# Mutating a nanobody against YhcF

The target is YhcF, a GntR-family DNA-binding transcriptional regulator from Actinomycetes.

Target sequence: MITVHPNSGIPPYEQIRRQLQELIHTGQLLHGTRLPTVRRLAADLGLASNTVARAYRELESDGIVETRGRAGTIVAFSNDQARSDVEMAAADFAALTRRLGVQPTHAIQMVEIALREATA

Starting nanobody (binder), numbered sequentially: QVQLVESGGGLVQPGGSLRLSCAASGFTFGDYSLAWFRQAPGKEREGVSWLLEFLGLKTYVDSVKDRFTISRHNANNTVYLQMNMLKPEDTAIYYCAADNIYDDDIPDDEFEYWGQGTQVTVSS

Co-folded model of the target and the binder:
Amino acid sequence: MITVHPNSGIPPYEQIRRQLQELIHTGQLLHGTRLPTVRRLAADLGLASNTVARAYRELESDGIVETRGRAGTIVAFSNDQARSDVEMAAADFAALTRRLGVQPTHAIQMVEIALREATA
Amino acid sequence: QVQLVESGGGLVQPGGSLRLSCAASGFTFGDYSLAWFRQAPGKEREGVSWLLEFLGLKTYVDSVKDRFTISRHNANNTVYLQMNMLKPEDTAIYYCAADNIYDDDIPDDEFEYWGQGTQVTVSS
Repeated sequence: MITVHPNSGIPPYEQIRRQLQELIHTGQLLHGTRLPTVRRLAADLGLASNTVARAYRELESDGIVETRGRAGTIVAFSNDQARSDVEMAAADFAALTRRLGVQPTHAIQMVEIALREATA
Repeated sequence: QVQLVESGGGLVQPGGSLRLSCAASGFTFGDYSLAWFRQAPGKEREGVSWLLEFLGLKTYVDSVKDRFTISRHNANNTVYLQMNMLKPEDTAIYYCAADNIYDDDIPDDEFEYWGQGTQVTVSS
């Protein structure tokens, strides 16, 4: 659900950007979903088209959405993509440990140490 | 073919209430923005309330905030405008309108489909 408060001290384009990003990151707007046109959303919010267009451009700059010509603006972010990247890194690590003969239990310890040091 | 049919207009005294209905057919609600407009005699048509179901967005012109409520009933494809605390200046023909949320080939601020209108008169 999106709500824009014109007098909140936060520019309207930033309010739109944040709320759309939150909907996308929480899975309420899924990867591949088509967003409303800039003109439609702007008209329904009572805002200038360039305000909504700026929000869409900033989302696109961050890789959250993608402009696909006549197909419009599409949600490009996916929790599945981020998970896939981590899964691929894990598979590469497992392959490395096999090539080098590292015992699985030692490999797990190495990951635990690395994760703890990343949080330090 | 999108079709919109308004009902629920009538004569009411100041302070009274009416509920307008817009029976909609020929489209999926999530693909359309719906709105209520009104036009008083001698004045330009003005937007009153907007419903963008895709994002759960409901918007109102300032003059009707806290008095009017737009809603949708899933079971019968009907959009409602509940109008409370009616004033003489709310007297107008009220129109239901719909527009595809993905279509760029009409001018900004316009809606592609319109109902025939229903008269609301607020008078002593």

All structures and outcomes here are computed predictions, untested by experiment.

## 1. p.Phe111Val

Is predicted binding preserved, improved or reduced following p.Phe111Val?

Prediction: Greatly reduced. In the starting design, our incumbent, CDR3 residue Phe111 rests against target Arg40. The mutant has no reliable pose, perhaps because valine cannot replace the ring's broad surface.

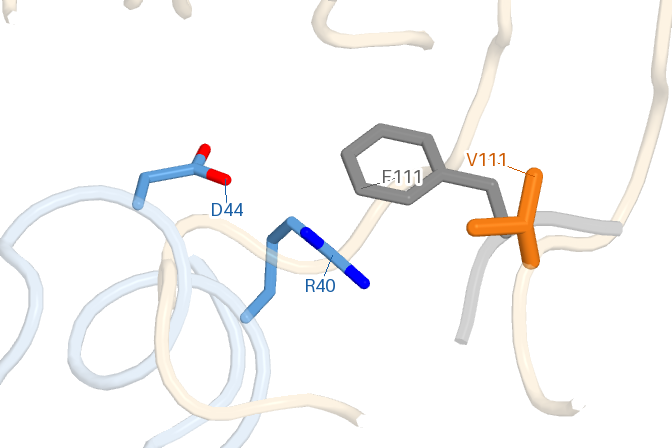
p.Phe111Val overlaid on the incumbent's pose near Arg40 and Asp44, with the old side chain gray, the new one orange and target residues blue. In every panel, a dashed line is a polar contact in that particular model; the discussion ignores those that don't recur across predictions.

## 2. p.Asp109Trp/p.Phe111Asn

Should p.Asp109Trp/p.Phe111Asn make modelled binding stronger or weaker?

Prediction: Much weaker. In CDR3, Asp109 only grazes target Ala43, while Phe111 covers target Arg40. No dependable pose emerges. Losing the ring again is a plausible cause, but the bulky tryptophan may contribute.

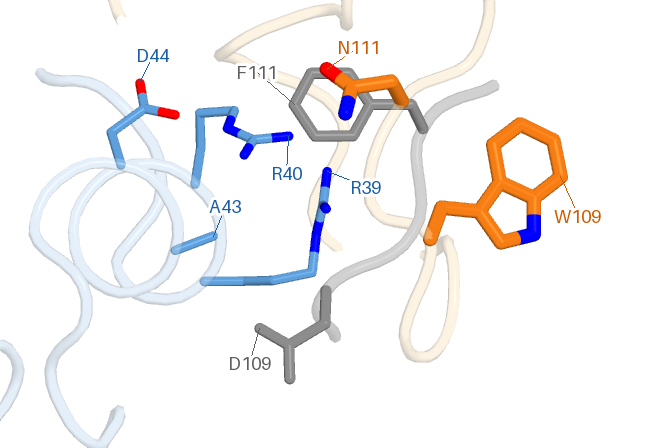
p.Asp109Trp/p.Phe111Asn with target Arg39, Arg40, Ala43 and Asp44.

## 3. p.Thr59Arg

How would predicted binding shift if the binder took on p.Thr59Arg?

Prediction: It would likely weaken. Thr59 in CDR2 hydrogen-bonds to the backbone of target Asp44. Arginine may be too long to reproduce that close contact, though the mutant's placement is uncertain.

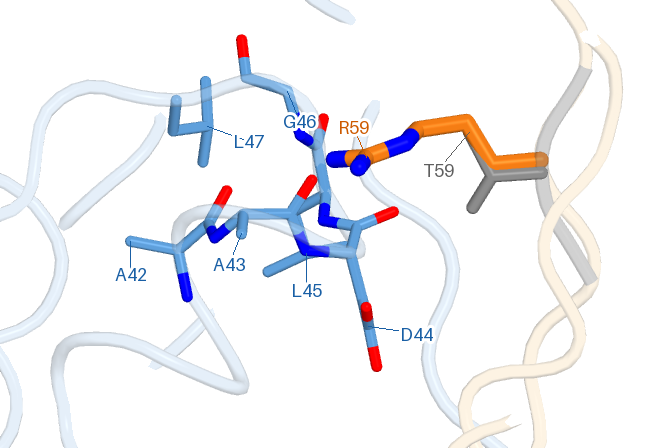
p.Thr59Arg overlaid on the incumbent's pose near target Ala43, Asp44 and Leu45.

## 4. p.Leu52Arg/p.Asp104Tyr

What is the expected affinity change for p.Leu52Arg/p.Asp104Tyr?

Prediction: A large decrease. CDR2's Leu52 brushes target Pro36, Leu41 and Asp44, and CDR3's Asp104 lies against target Thr37. The mutant finds no convincing pose. Charge beside a nonpolar patch or crowding by tyrosine could be responsible.

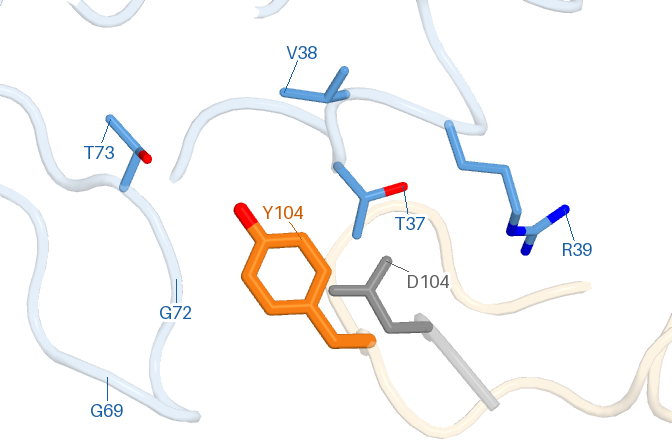
p.Asp104Tyr with nearby target residues, including Thr37, Val38 and Arg39.

## 5. p.Tyr102Val/p.Asp103Gly

Which is predicted to bind more tightly, p.Tyr102Val/p.Asp103Gly or the incumbent?

Prediction: The incumbent, by far. In CDR3, Tyr102 packs against target Arg34 and Leu35, and the backbones of Tyr102 and Asp103 hydrogen-bond to target Arg34 and Arg39, respectively. The mutant cannot be placed reliably. Valine removes surface and glycine adds flexibility, and either might unsettle the loop.

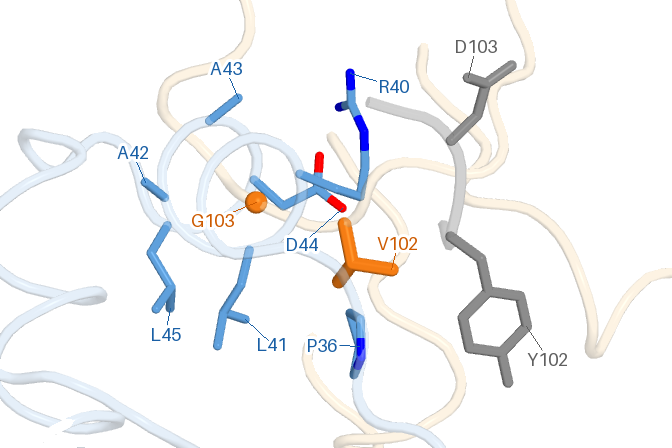
p.Tyr102Val/p.Asp103Gly overlaid on the incumbent's pose, with target residues including Pro36, Arg40 and Leu41.

## 6. p.Asp108Leu

Does p.Asp108Leu preserve, improve or reduce computed binding?

Prediction: It reduces it. Both side chains at this CDR3 position merely skim target Arg39 and Ser49. Binder Asp104 gains a hydrogen bond to target Thr37, but binder Trp50 loses its packing on target Asp44. Removing negative charge near Arg39 may also cost something.

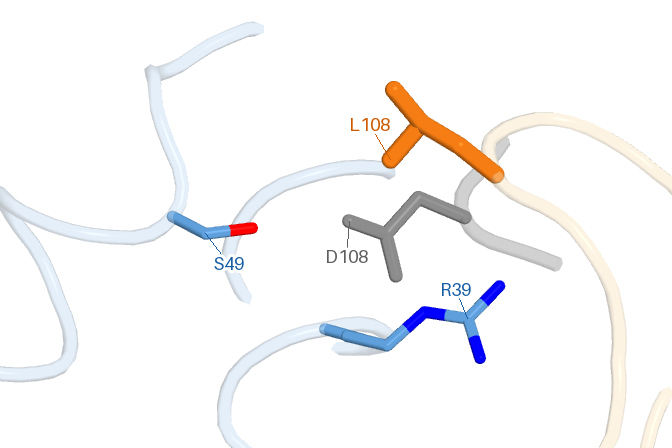
p.Asp108Leu with target Arg39 and Ser49.

## 7. p.Asp103Asn/p.Glu112Gln

Pick the word for the predicted binding of p.Asp103Asn/p.Glu112Gln: stronger or weaker?

Prediction: Stronger, so this mutant becomes the incumbent. Both CDR3 mutations replace acids with amides. Asn103 keeps the backbone hydrogen bond to target Arg39, and position 112 makes no lasting contact before or after.

Arg39 gains a salt bridge from binder Asp108 and a hydrogen bond from the backbone of binder Pro107. Binder Tyr102 now hydrogen-bonds to the backbone of target Arg34 instead of through its own, while binder Asp104 loses its packing on target Thr37. Less repulsion within this acidic loop may let it settle, but neither mutation can be credited alone.

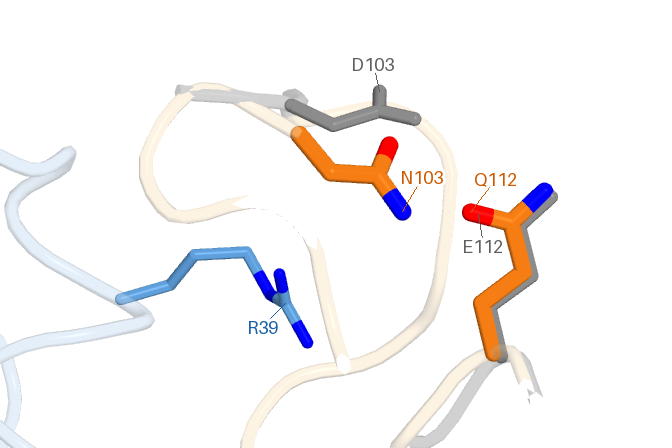
p.Asp103Asn/p.Glu112Gln with target Arg39.

## 8. p.Ile106Val/p.Phe111Tyr

How would modelled binding respond to p.Ile106Val/p.Phe111Tyr?

Prediction: It would likely weaken. In CDR3, Tyr111 retains the packing on target Arg40 and adds hydrogen bonds to it and to target Asp44. Val106 keeps a backbone hydrogen bond to target Arg39 but loses isoleucine's packing there. Binder Pro107 and Asp108 also lose their bonds to Arg39, and Asp108 its bond to target Ser49. This mutant alone cannot assign the cost.

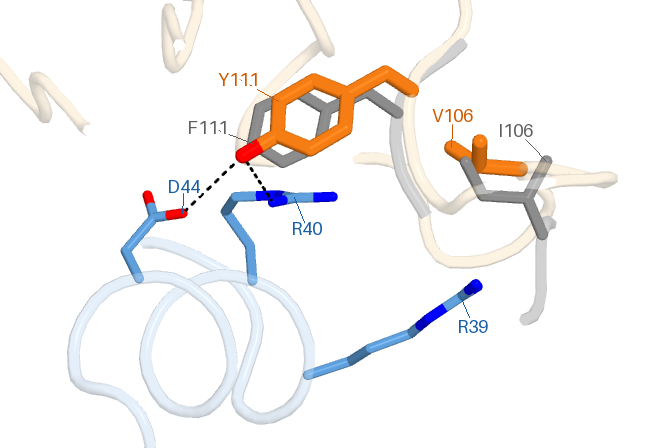
p.Ile106Val/p.Phe111Tyr with target Arg39, Arg40 and Asp44.

## 9. p.Leu57Gln

What affinity change is expected from p.Leu57Gln?

Prediction: A decrease. Leu57 in CDR2 sits against target Asp44 and Leu45. Glutamine keeps Leu45, trades Asp44 for target Ile2 and hydrogen-bonds to Ile2's backbone. Binder Leu52 picks up Asp44, but binder Leu55 loses target Leu41. The new bond apparently does not repay placing a polar group among hydrophobic residues.

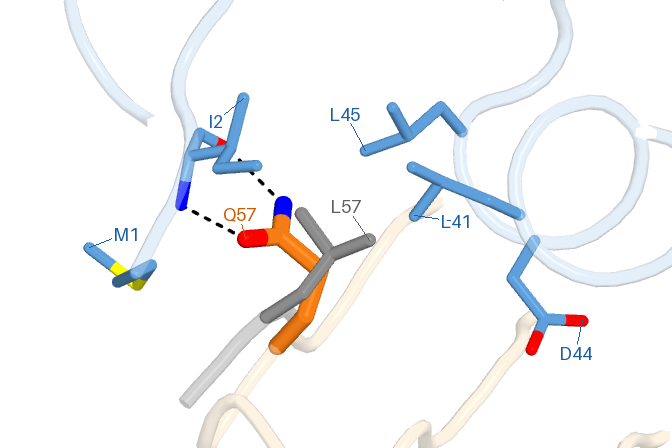
p.Leu57Gln with target Met1, Ile2, Leu41, Asp44 and Leu45.

## 10. p.Asp99Trp

Compare p.Asp99Trp with the incumbent: which is modelled to bind more tightly?

Prediction: The incumbent, by a wide margin. Asp99 in CDR3 forms salt bridges with target Arg39 and Arg40, whereas tryptophan only packs against Arg40. The binder shifts: its Ser33 loses target Arg40 and Asp44, and its Trp50 loses Asp44. New packing by binder Leu52 and Phe54 does not compensate, suggesting that the charge pairing anchors the pose.

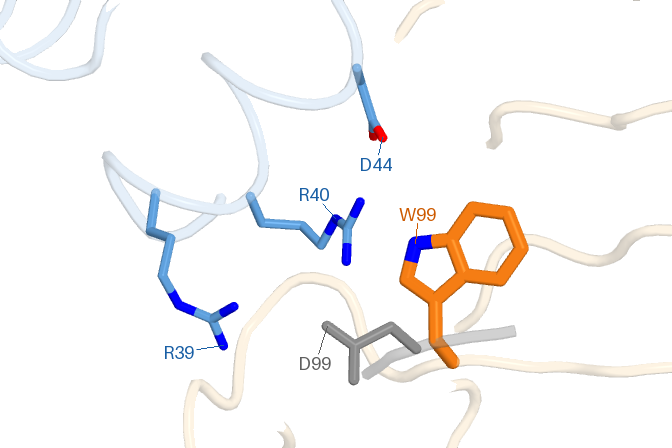
p.Asp99Trp with target Arg39, Arg40 and Asp44.

## 11. p.Pro107Ser

Is predicted binding preserved, improved or reduced after p.Pro107Ser?

Prediction: Sharply reduced. Pro107 in CDR3 hydrogen-bonds through its backbone to target Arg39. Serine could in principle do likewise, yet no trustworthy pose results. Proline's rigidity probably helps shape the loop.

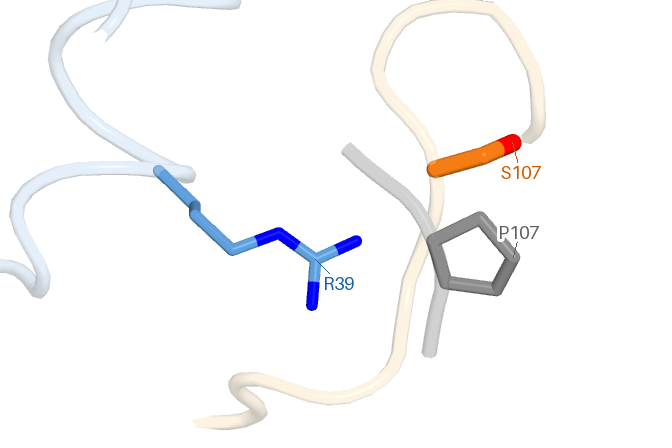
p.Pro107Ser with target Arg39.

## 12. p.Phe54Leu

Is the modelled binding of p.Phe54Leu stronger or weaker?

Prediction: Much stronger, and this mutant becomes the incumbent. Phe54 in CDR2 contacts target Leu29, Thr33, Leu35 and Pro36. Leucine keeps all but Leu35, and binder Leu52 and Leu55 now close onto Pro36. The smaller side chain may let the loop seat more snugly. The gain comes despite lost bonds from binder Ile106 and Asp108 to target Arg39, and from Asp108 to target Ser49.

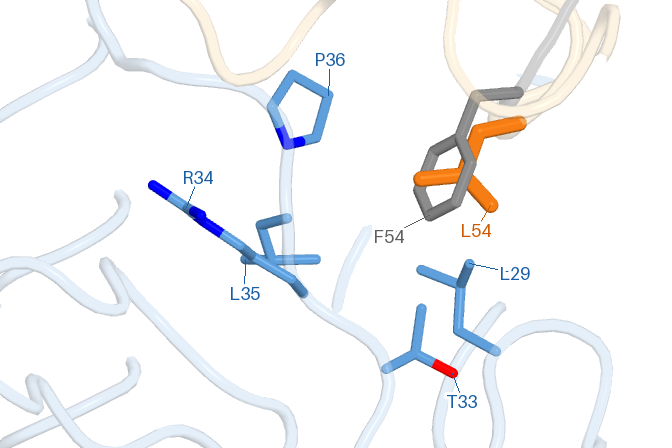
p.Phe54Leu with target Leu29, Thr33, Arg34, Leu35 and Pro36.

## 13. p.Leu52Met/p.Phe111Tyr

How would computed binding shift with p.Leu52Met/p.Phe111Tyr?

Prediction: It would probably not shift, and the incumbent stays. In CDR2, flexible, nonpolar Met52 keeps leucine's contact with target Pro36 and also reaches target Leu41. In CDR3, Tyr111 again adds hydrogen bonds to target Arg40 and Asp44. Both mutations could be neutral, or their effects could cancel.

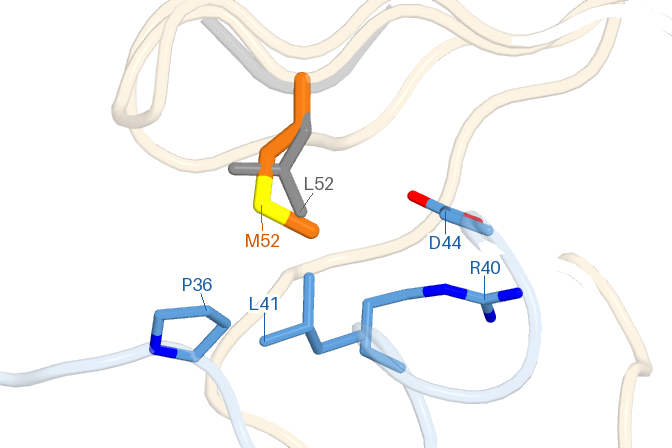
p.Leu52Met with target Pro36, Arg40, Leu41 and Asp44.

## 14. p.Pro107Ser/p.Phe111Tyr

What is the expected affinity change for p.Pro107Ser/p.Phe111Tyr?

Prediction: A large decrease. In the incumbent's CDR3, Pro107 only just reaches target Arg39, and Phe111 lies on target Arg40. The mutant has no credible pose, echoing p.Pro107Ser alone and supporting a structural role for proline.

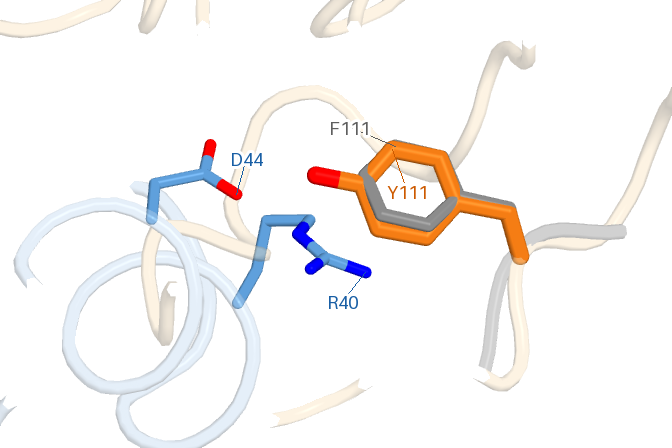
p.Phe111Tyr overlaid on the incumbent's pose near target Arg40 and Asp44.

## 15. p.Ile101Lys/p.Tyr102Val

Which should bind more tightly in the model, p.Ile101Lys/p.Tyr102Val or the incumbent?

Prediction: The incumbent, by far. CDR3's Ile101 packs against target Pro36 and Arg40 and pairs backbones with target Thr37, while Tyr102 covers target Arg34 and Leu35. The mutant's pose is unresolved. Lysine may be repelled by Arg40, and valine again removes the ring, but their effects cannot be separated.

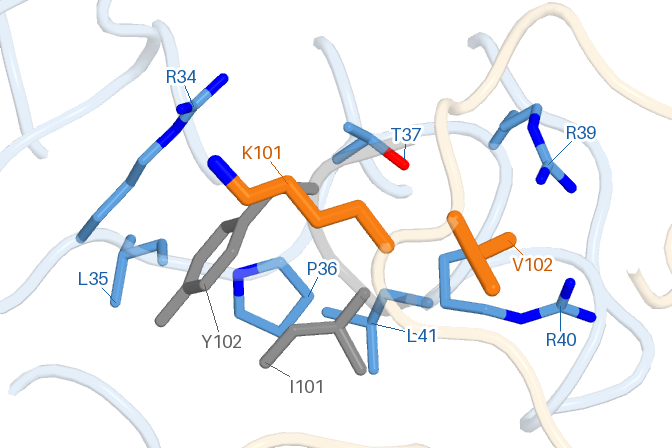
p.Ile101Lys/p.Tyr102Val overlaid on the incumbent's pose, with target residues including Arg34, Leu35, Pro36 and Arg40.

## 16. p.Ile106Val

Does p.Ile106Val preserve, improve or reduce predicted binding?

Prediction: It roughly preserves it, and the incumbent stays. This CDR3 position exchanges packing against target Arg39 for a backbone hydrogen bond to it. Isoleucine's extra carbon seems dispensable.

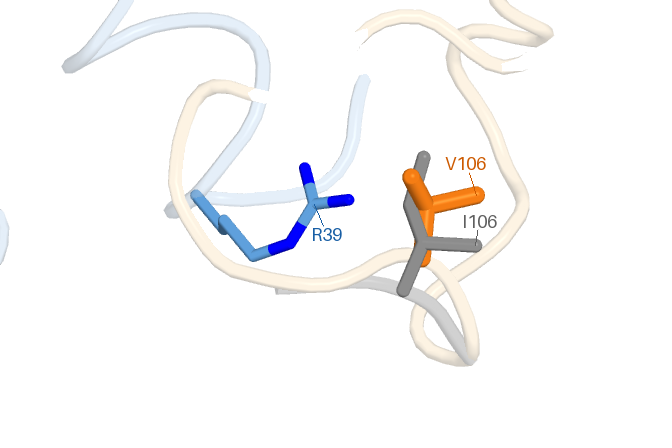
p.Ile106Val with target Arg39.

## 17. p.Asp109Leu

Choose the word for the computed binding of p.Asp109Leu: stronger or weaker?

Prediction: Neither; it is about equal, so the incumbent remains. Asp109 in CDR3 hardly meets target Arg39 and Ala43, and leucine makes no persistent contact. This charge appears to contribute little.

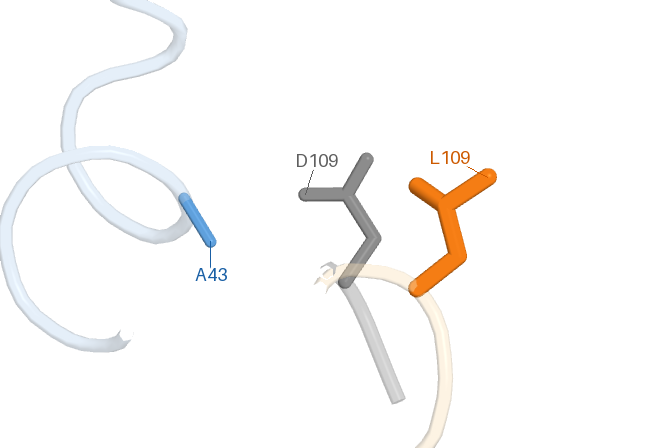
p.Asp109Leu with target Ala43.

## 18. p.Phe111Tyr

How would predicted binding shift if the binder took on p.Phe111Tyr alone?

Prediction: It would likely weaken. In CDR3, tyrosine preserves the packing on target Arg40 and hydrogen-bonds to it and to target Asp44. Binder Asp108 gains packing on target Arg39, while binder Thr59 loses target Leu45. The contacts do not clearly explain the decline, though burying a hydroxyl may cost more than its bonds return. In hindsight, Met52 may have offset this penalty in mutant 13.

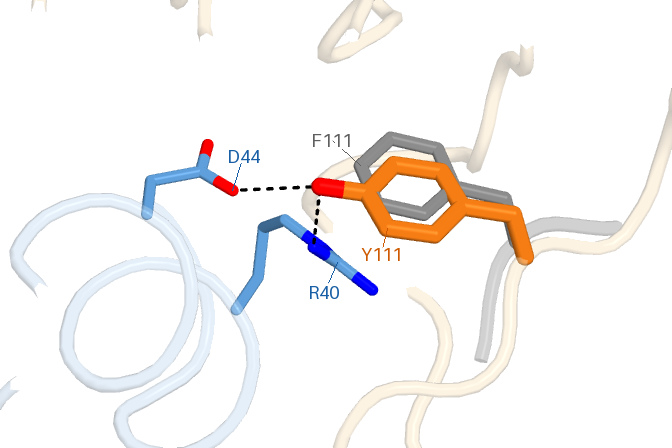
p.Phe111Tyr with target Arg40 and Asp44.

## The final design

The best design is mutant 12, carrying p.Phe54Leu/p.Asp103Asn/p.Glu112Gln. It has a confidently modelled interface and is predicted to bind far better than the start.

Final sequence: QVQLVESGGGLVQPGGSLRLSCAASGFTFGDYSLAWFRQAPGKEREGVSWLLELLGLKTYVDSVKDRFTISRHNANNTVYLQMNMLKPEDTAIYYCAADNIYNDDIPDDEFQYWGQGTQVTVSS

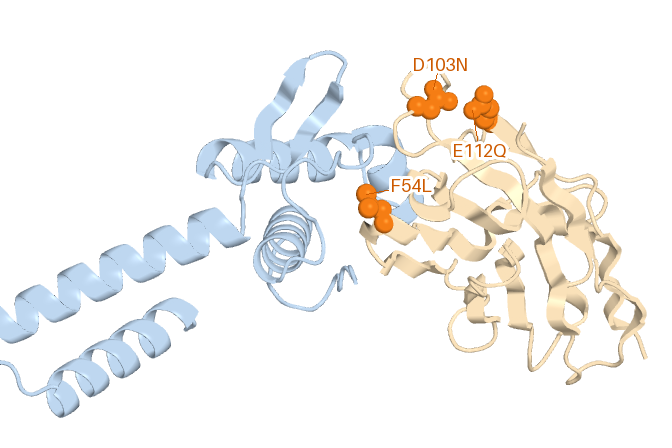
The final complex, with the target pale blue, the binder pale orange and side chains that differ from the start as orange spheres.

## What this target wants

On the hydrophobic surface around target Ile2, Leu29, Pro36, Leu41 and Leu45, the predictions favor aliphatic side chains in CDR2. Leucine does better than phenylalanine at binder position 54 and better than glutamine at 57, with Leu52 and Leu55 completing the patch. Target Asp44 is held by binder Ser33, Trp50 and Thr59.

Around target Arg39 and Arg40, they favor an acid at binder position 99, phenylalanine at 111 and a loop-stiffening proline at 107. Binder Ile101 and Tyr102, which cover target Arg34 through Thr37, look worth keeping, although they are changed only alongside other mutations. Amides at binder positions 103 and 112 help as a pair, while 106 tolerates valine and 109 leucine.

The predictions argue against bulk in place of binder Asp99, arginine at 59, leucine at 108 and loss of the ring at 111. Extra hydrogen bonds are no guarantee: binder Gln57 and Tyr111 both add them, yet each alone lowers predicted binding.